The starting design was a 125-residue nanobody directed at a TNase-like domain-containing protein, possibly a single domain of it. Every structure and binding outcome here came from computation, with nothing measured.

Target: MYQYKAKLIKIVDGDTVDALIDCGFSTFKKERIRLYGINTPECRTRDKEEKKRGLAAKARLKELIKEGKNEFVVETTIDKKGKYGRLLGQLFRTEDSLQSYNDILVNEGHAKEYYGGKK

Starting design: QVQLVETGGGLVQAGGSLRLSCAASGRSIRFYAIAWFRQAPGTEREFVALIDPGGSTNYADSVKGRFVISRDNDKNMAYLQMNSLKSEDTAIYYCGAKEFFSEDYYRNPDGYDYWGQGTQVTVSS

A model of the two together, with the target as the first chain:
């Protein structure tokens, strides 16, 4: 497991971002990162109530990352991607943060814990 | 960075019980798997028990039915209840933490990124 500095490219939804990851040695990778252990409501749905909650979760994640000036630390195992080509990780304001953004979204009621598909 | 501190070790007679605690600080352990390993002098660290972020547990065959691992994420704690202790259980017990991405390595100490300094458990006959 490793921690990498990253810069936000785009917030896809409340549990998914695109980021430029500093891998060291002047190597940078664009990756889609799934926030490990959580699930947020869908932003792209015909269900108006789910869409509202999904947009709220997305907006909150954007706010959290913006407070860190669009820079954050991602904790991940970079050699493990799901079959959809996404990294799983926790996003932190700094390497010393007590709570990840994953953790904050759960505590604020924007996300539910989710560990589906393992094993 | 996660710091882990084990407590609750000591001297106990065979057949007795102890409860070990693993106190985490510096970071929430909600999304980490927590495991206990043990090490007797001159041996490698041996897997004892794991609890994953979702609450599923796994045990070494030598401790099944005698040991119970648990966690309390609100207190940032994990526990190992050890019952029916045997002299073979004498060791230094370590708690370790890892992200659950790498399921294939949870019984291998090399798969863990954070470790406590250990607590001695001595079982007298």
């Amino acid at each position: 497991m490793y921690q990498y500095k990253a810069k936000l490219i785009k917030i896809v939804d409340g549990d998914t971002v695109d980021a430029l990851i500093d891998c060291g040695f002047s190597t940078f990778k664009k990756e889609r990162i799934r926030l490990y252990g959580i699930n947020t409501p869908e932003c792209r749905t015909r269900d108006k109530e789910e869409k509202k909650r999904g947009l709220a979760a997305k907006a909150r994640l954007k706010e959290l990352i913006k407070e860190g000036k669009n820079e954050f630390v991602v904790e991940t195992t970079i050699d493990k991607k799901g079959k959809y080509g996404r990294l799983l990780g926790q996003l932190f304001r700094t390497e010393d943060s007590l709570q990840s953004y994953n953790d904050i979204l759960v505590n604020e009621g924007h996300a539910k814990e989710y560990y589906g598909g393992k094993k | 960075q996660v710091q882990l501190v084990e407590t609750g070790g000591g001297l106990v007679q065979a057949g007795g019980s102890l409860r070990l605690s693993c106190a985490a600080s510096g970071r929430s352990i909600r999304f980490y798997a927590i495991a206990w390993f043990r090490q007797a002098p001159g041996t490698e660290r041996e897997f004892v028990a794991l609890i994953d972020p979702g609450g599923s547990t796994n045990y070494a065959d030598s401790v099944k039915g005698r040991f119970v691992i648990s966690r309390d994420n609100d207190k940032n704690m994990a526990y190992l209840q050890m019952n029916s202790l045997k002299s073979e259980d004498t060791a230094i017990y370590y708690c370790g933490a890892k992200e659950f991405f790498s399921e294939d390595y949870y019984r291998n100490p090399d798969g863990y990124d954070y470790w406590g300094q250990g607590t001695q458990v001595t079982v007298s006959s």

Residues are numbered sequentially along each chain, without an antibody numbering scheme. The nanobody sat mainly on CDR1 and CDR3. In CDR1, R27 paired with the target's E75, R30 paired with its D103 and E113, and F31 lay against a patch including its Y36, G37 and Y115. CDR3 reached the target's M1, T76 and L88, while CDR2 met its Y115 and K118.

## Mutant 1: D113G

As a variant of the starting design, D113G was predicted to be a stronger binder. The CDR3 aspartate had rested against the target's M1, whereas glycine made no lasting contact. The contacts do not explain the gain, though shedding a charge or freeing the backbone may have helped the loop settle. This became the working design.

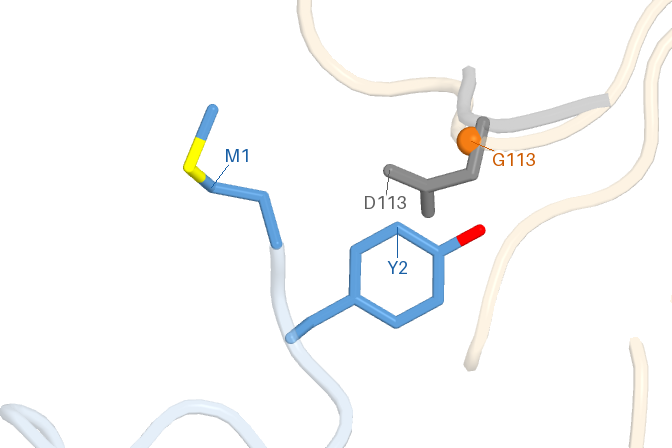
D113G near the target's M1 and Y2, with the old side chain in gray, the new one in orange and target residues in blue. The close-ups each come from a single predicted structure, whose polar contacts are dashed; the text follows the consensus of the predictions, so the two can differ.

## Mutant 2: Y32L and Y114L

Carrying Y32L and Y114L, the nanobody was expected to bind far worse than the working design. Both tyrosines, one in CDR1 and one in CDR3, had hydrogen-bonded to the target's E75. Leucine has no hydroxyl to offer a carboxylate, which may be why no reliable binding mode emerged. Neither mutation was kept.

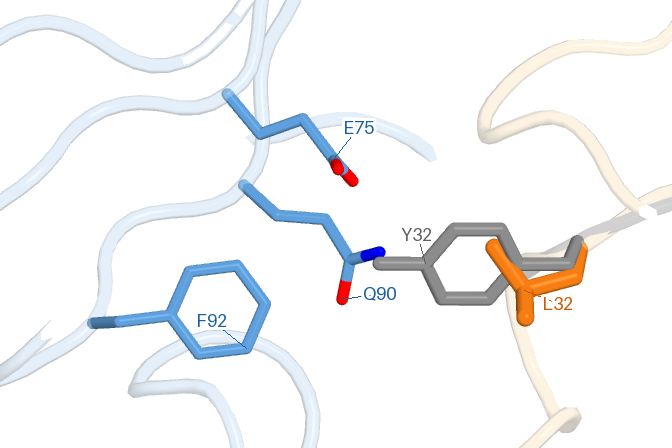
Y32L, overlaid on the earlier design's pose, with the target's E75, Q90 and F92.

## Mutant 3: S28N and Y32D

The predicted outcome for S28N with Y32D was a large loss, and the binder could not be placed with confidence. S28 in CDR1 had bonded to the target's L98 through its backbone, which asparagine could in principle still do. Y32D seems the likelier culprit, since it replaced a hydrogen-bond donor to the target's E75 with a repelling charge. The pair was dropped.

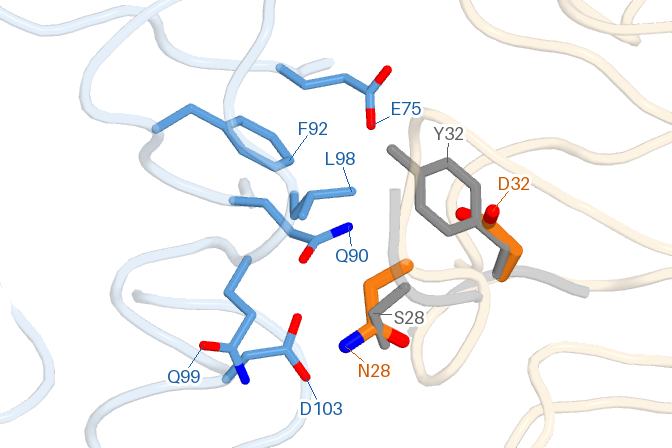
Y32D and S28N, overlaid on the earlier pose, with the target's E75, Q90, F92, L98, Q99 and D103.

## Mutant 4: F31I

With F31I, the nanobody was modelled to bind much less readily. F31 had lain against the target's Y36, G37, I38, Q90, N102, D103 and Y115, and this mutation alone left the complex without a dependable pose. Isoleucine is also hydrophobic, but its short, branched shape probably could not cover the same surface as a flat ring. Phenylalanine stayed.

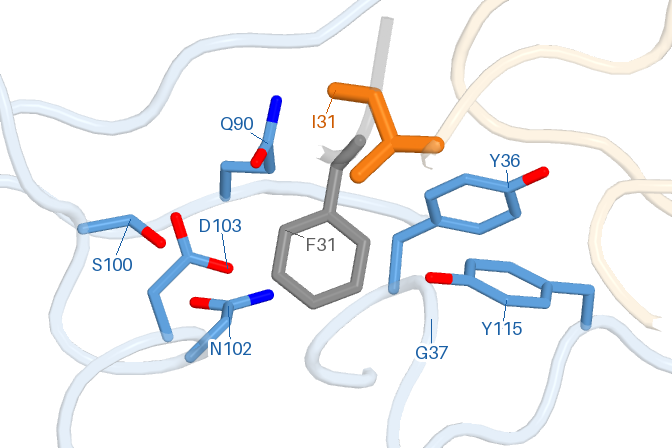
F31I among the target's Y36, G37, Q90, S100, N102, D103 and Y115.

## Mutant 5: F101I and Y105L

Given F101I and Y105L, the model expected diminished binding. In CDR3, F101 had nestled against the target's Y36, T76, L88 and G89, while isoleucine only grazed Y36. Nearby, Y105L gave up a faint contact with the target's K80. The lost packing at 101 looks like the greater cost, although the two were not separated. Both were discarded.

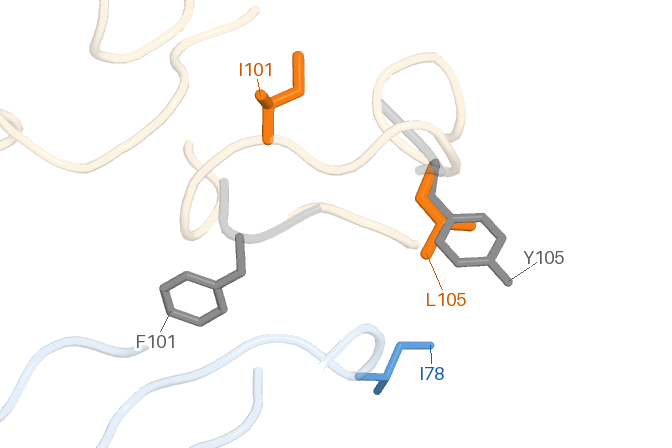
F101I and Y105L near the target's I78, with the old binder overlaid on the new pose.

## Mutant 6: R30F and F101D

For R30F with F101D, predicted affinity declined sharply, and no convincing pose remained. R30 had formed salt bridges with the target's D103 and E113 and a hydrogen bond with its N107, none of which phenylalanine can supply. F101D put a charge where a ring had packed against the target's Y36 and L88. Either could account for the loss, and neither was kept.

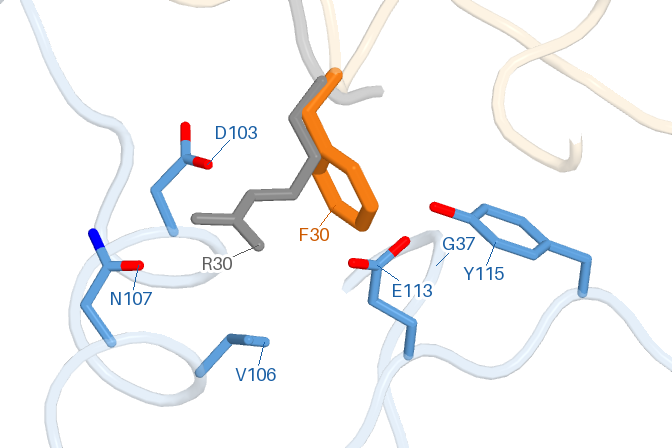
R30F, overlaid on the earlier pose, with the target's G37, D103, V106, N107, E113 and Y115.

## Mutant 7: E99L and F101L

The E99L and F101L variant was computed to bind about as well as the working design. E99 in CDR3 had sat close to the like charge of the target's E75, whereas leucine packed against its M1, Y36 and T76. L101 kept the target's Y36 and L88 and added K80, but lost T76 and G89. The binder's Y32 also gained a hydrogen bond to the target's Q90. A benefit at 99 may have offset a cost at 101, and the working design was unchanged.

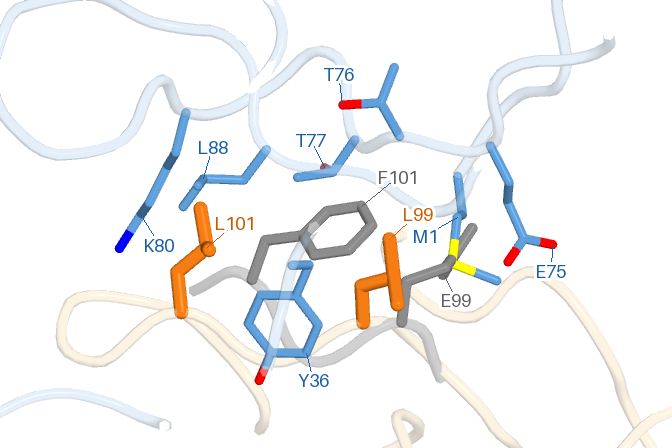
F101L and E99L with the target's M1, Y36, E75, T76, T77, K80 and L88.

## Mutant 8: P53V and F101I

Carrying P53V and F101I, the nanobody was predicted to bind far worse, with no trustworthy placement. P53 in CDR2 had leaned on the target's Y36 and Y115, and proline's rigid ring often sits well against aromatics. Since F101I had retained a pose in mutant 5, valine probably added to the damage, perhaps by disturbing a second contact with the target's Y36. The pair was set aside.

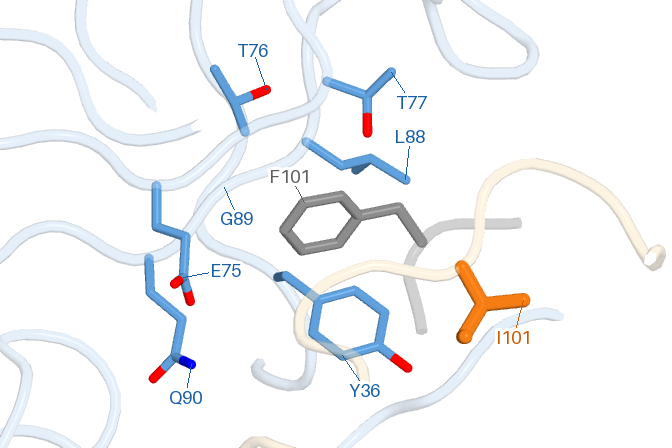
F101I, overlaid on the earlier pose, with the target's Y36, E75, T76, T77, L88, G89 and Q90.

## Mutant 9: R30T and G113H

The computed outcome for R30T with G113H was a heavy loss, leaving the binding mode uncertain. Threonine is neutral and too short to bridge the target's D103 and E113 as arginine had. Histidine added bulk where the binder's G113 had made no lasting contact. The missing salt bridges offer the simpler explanation, but histidine may have contributed. Neither went forward.

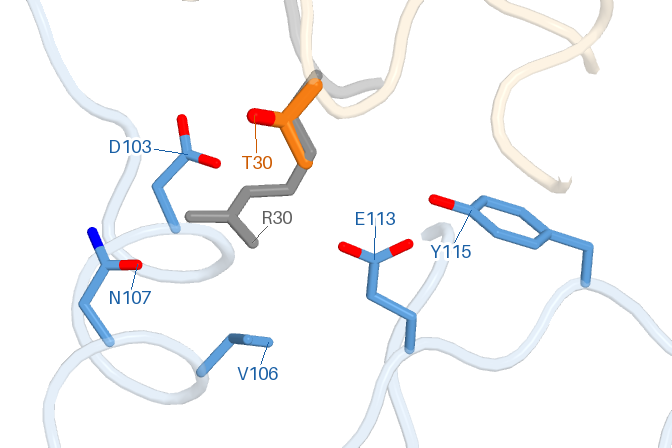
R30T facing the target's D103, V106, N107, E113 and Y115.

## Mutant 10: F100L and F101V

With F100L and F101V, the nanobody was expected to bind less readily. The binder's position 100 kept its backbone hydrogen bond to the target's Y36. V101, however, only brushed the target's T77 and L88, suggesting that valine was too small for the space phenylalanine had filled. Both phenylalanines stayed.

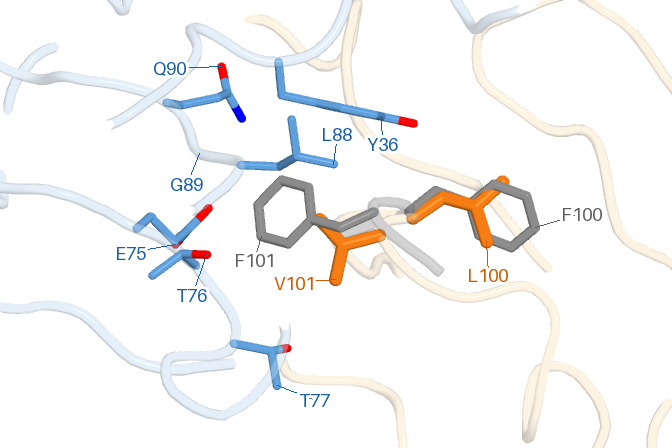
F101V and F100L with the target's Y36, E75, T76, T77, L88, G89 and Q90.

## Mutant 11: Y105D and G113D

Given Y105D and G113D, the model expected weaker binding. Y105D lost the slight contact with the target's K80. The restored aspartate at 113 touched the target's M1 and hydrogen-bonded to its backbone, but the binder's Y32 no longer packed against the target's E75, and Y114 lost its hydrogen bond there. As in mutant 1, the version with glycine fared better, perhaps because it let those tyrosines sit well. The pair was rejected.

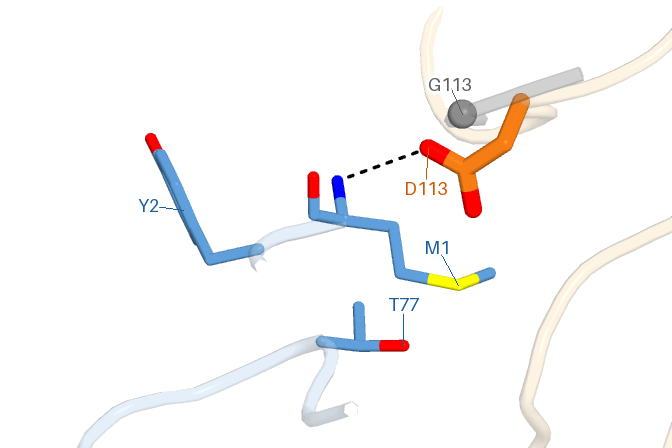
G113D beside the target's M1, Y2 and T77.

## Mutant 12: S28T and G111A

For S28T with G111A, predicted affinity improved. T28 kept the backbone bond to the target's L98, and now also packed against that leucine and hydrogen-bonded to the target's D103. Threonine suits such a spot, offering both a methyl and a hydroxyl. A111 in CDR3 made no lasting contact, like the glycine before it, but may have steadied the loop. Both entered the working design.

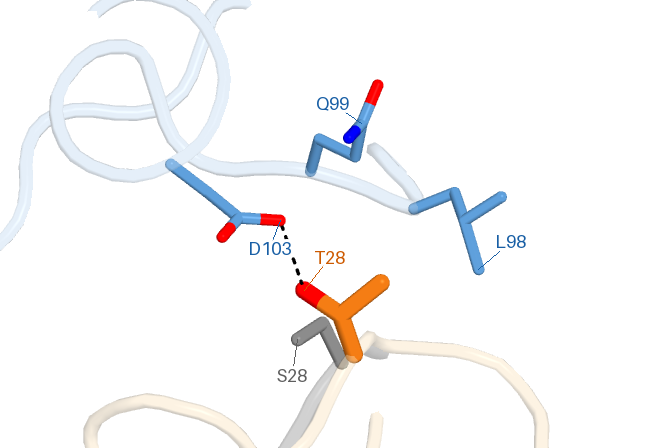
S28T with the target's L98, Q99 and D103.

## Mutant 13: P53D and D104T

As a variant of the updated working design, P53D with D104T was predicted to be a much weaker binder. D53 still touched the target's Y36 and Y115, even adding a hydrogen bond to Y36. But D104T in CDR3 removed a salt bridge to the target's K80, and the binder's F100 lost its backbone bond to Y36. One new bond evidently could not offset these losses and the possible cost of a charge against aromatic rings. Neither was kept.

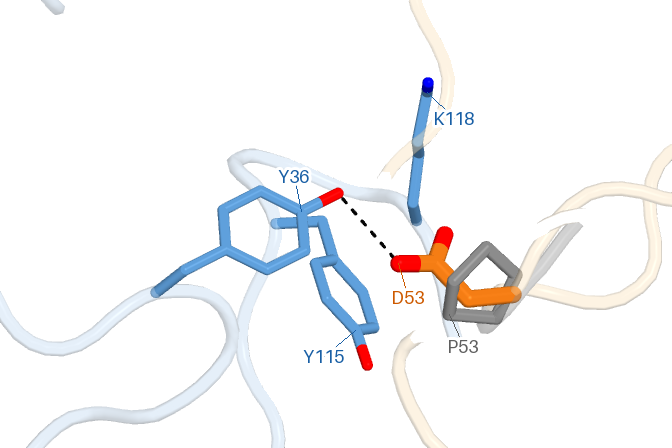
P53D with the target's Y36, Y115 and K118.

## Mutant 14: G26A and F31M

Carrying G26A and F31M, the nanobody was computed to bind far worse. A26 skimmed the target's D96, S97 and L98, just as glycine had. M31 held on to the target's Y36, G37, Q90 and N102 but lost I38, D103 and Y115. Among other shifts, the binder's Q1 and R27 lost hydrogen bonds to the target's Q3. Methionine, like isoleucine, appeared a poor stand-in for the broad ring, and the pair was dropped.

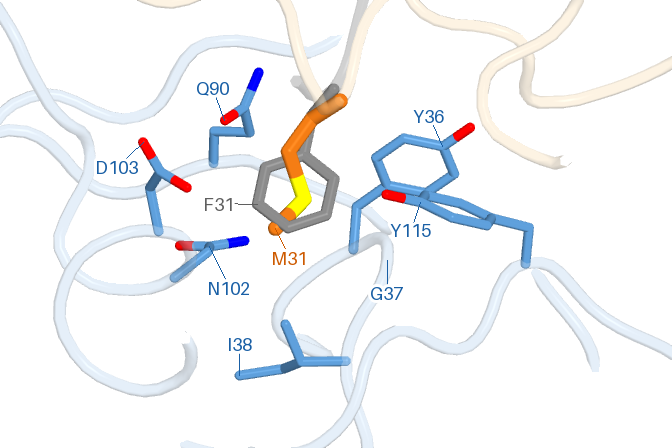
F31M among the target's Y36, G37, I38, Q90, N102, D103 and Y115.

## Mutant 15: T28S and Y114L

The predicted outcome for T28S with Y114L was a large loss, with no reliable pose. T28S removed the methyl beside the target's L98, but earlier designs had docked with serine there. Suspicion therefore falls on Y114L, which removed a ring resting on the target's M1 and a hydroxyl bonded to its E75. The working design stood.

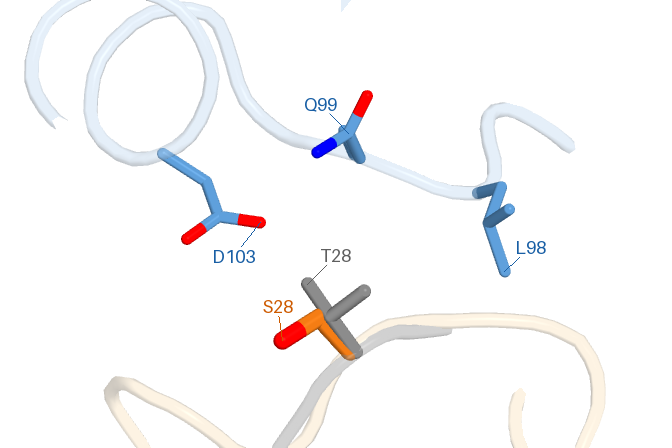
T28S, overlaid on the earlier pose, with the target's L98, Q99 and D103.

## Mutant 16: P53Q and G113E

With P53Q and G113E, the nanobody was modelled to bind much less readily and could not be confidently positioned. Flexible, polar glutamine replaced the proline against the target's Y36 and Y115. Glutamate put an acid back at the binder's position 113, where glycine had only grazed the target's M1. Either may have hurt, and both were discarded.

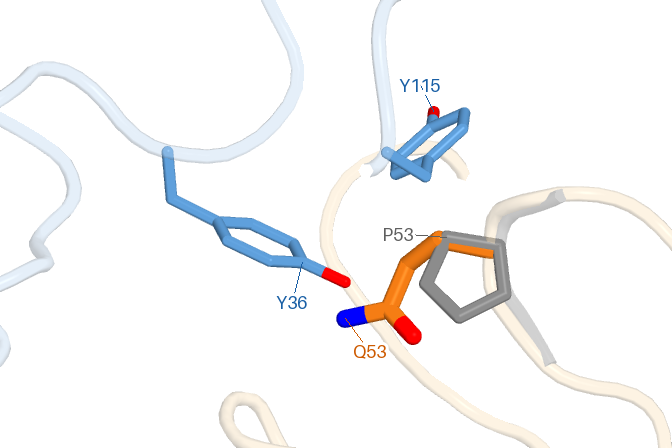
P53Q, overlaid on the earlier pose, with the target's Y36 and Y115.

## Mutant 17: E99L and F100P

Given E99L and F100P, the model expected improved binding. The binder's E99 had only lightly touched the target's M1 and T77, whereas leucine packed against M1, E75 and T76 without bringing a like charge near E75. P100 traded a backbone hydrogen bond to the target's Y36 for packing against it, and may have stiffened CDR3. Unlike in mutant 7, L99 came with F101 intact, though its share of the gain was not isolated. Both were kept.

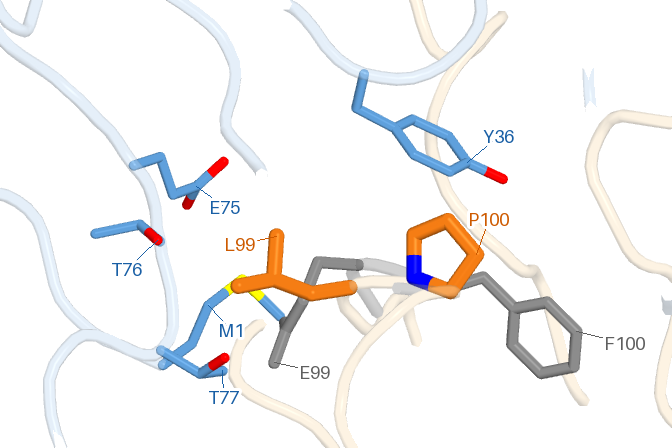
E99L and F100P with the target's M1, Y36, E75, T76 and T77.

## What the target wants

Mutant 17 was the best design overall. It carried S28T, E99L, F100P, G111A and D113G, and was predicted to bind far better than the start, with a confidently modelled interface.

Final design: QVQLVETGGGLVQAGGSLRLSCAASGRTIRFYAIAWFRQAPGTEREFVALIDPGGSTNYADSVKGRFVISRDNDKNMAYLQMNSLKSEDTAIYYCGAKLPFSEDYYRNPDAYGYWGQGTQVTVSS

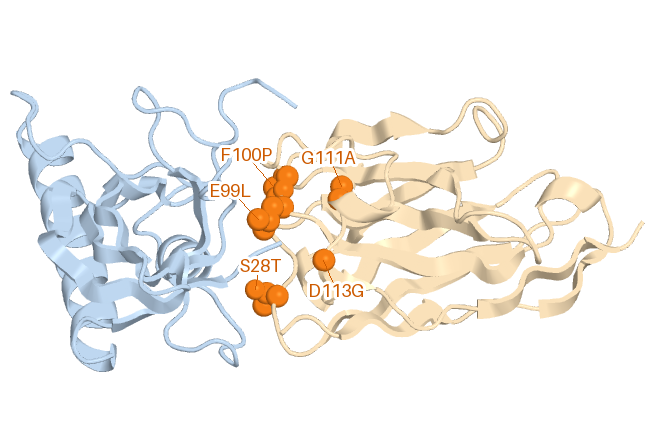
The final complex, with the target in pale blue, the binder in pale orange and side chains that differ from the start as orange spheres.

The predictions favor an interface built on two phenylalanines: the binder's F31 against the target's G37 and Y115 patch, and F101 against its Y36, T76 and L88. F31 has the clearest evidence, since most other positions changed only in pairs.

Around these, the target's acids appear to want positive charges and hydrogen-bond donors: R30 for its D103 and E113, and R27, Y32 and Y114 for its E75. Its K80 pairs with the binder's D104. Compact residues complete the favored fit, with prolines at 53 and 100 against the target's Y36, threonine at 28 against its L98, leucine at 99 beside its M1, and glycine at 113.

The predictions argue against short, branched replacements for either phenylalanine, acids near the target's E75 or at binder position 113, and losing R30, P53 or the tyrosines at 32 and 114.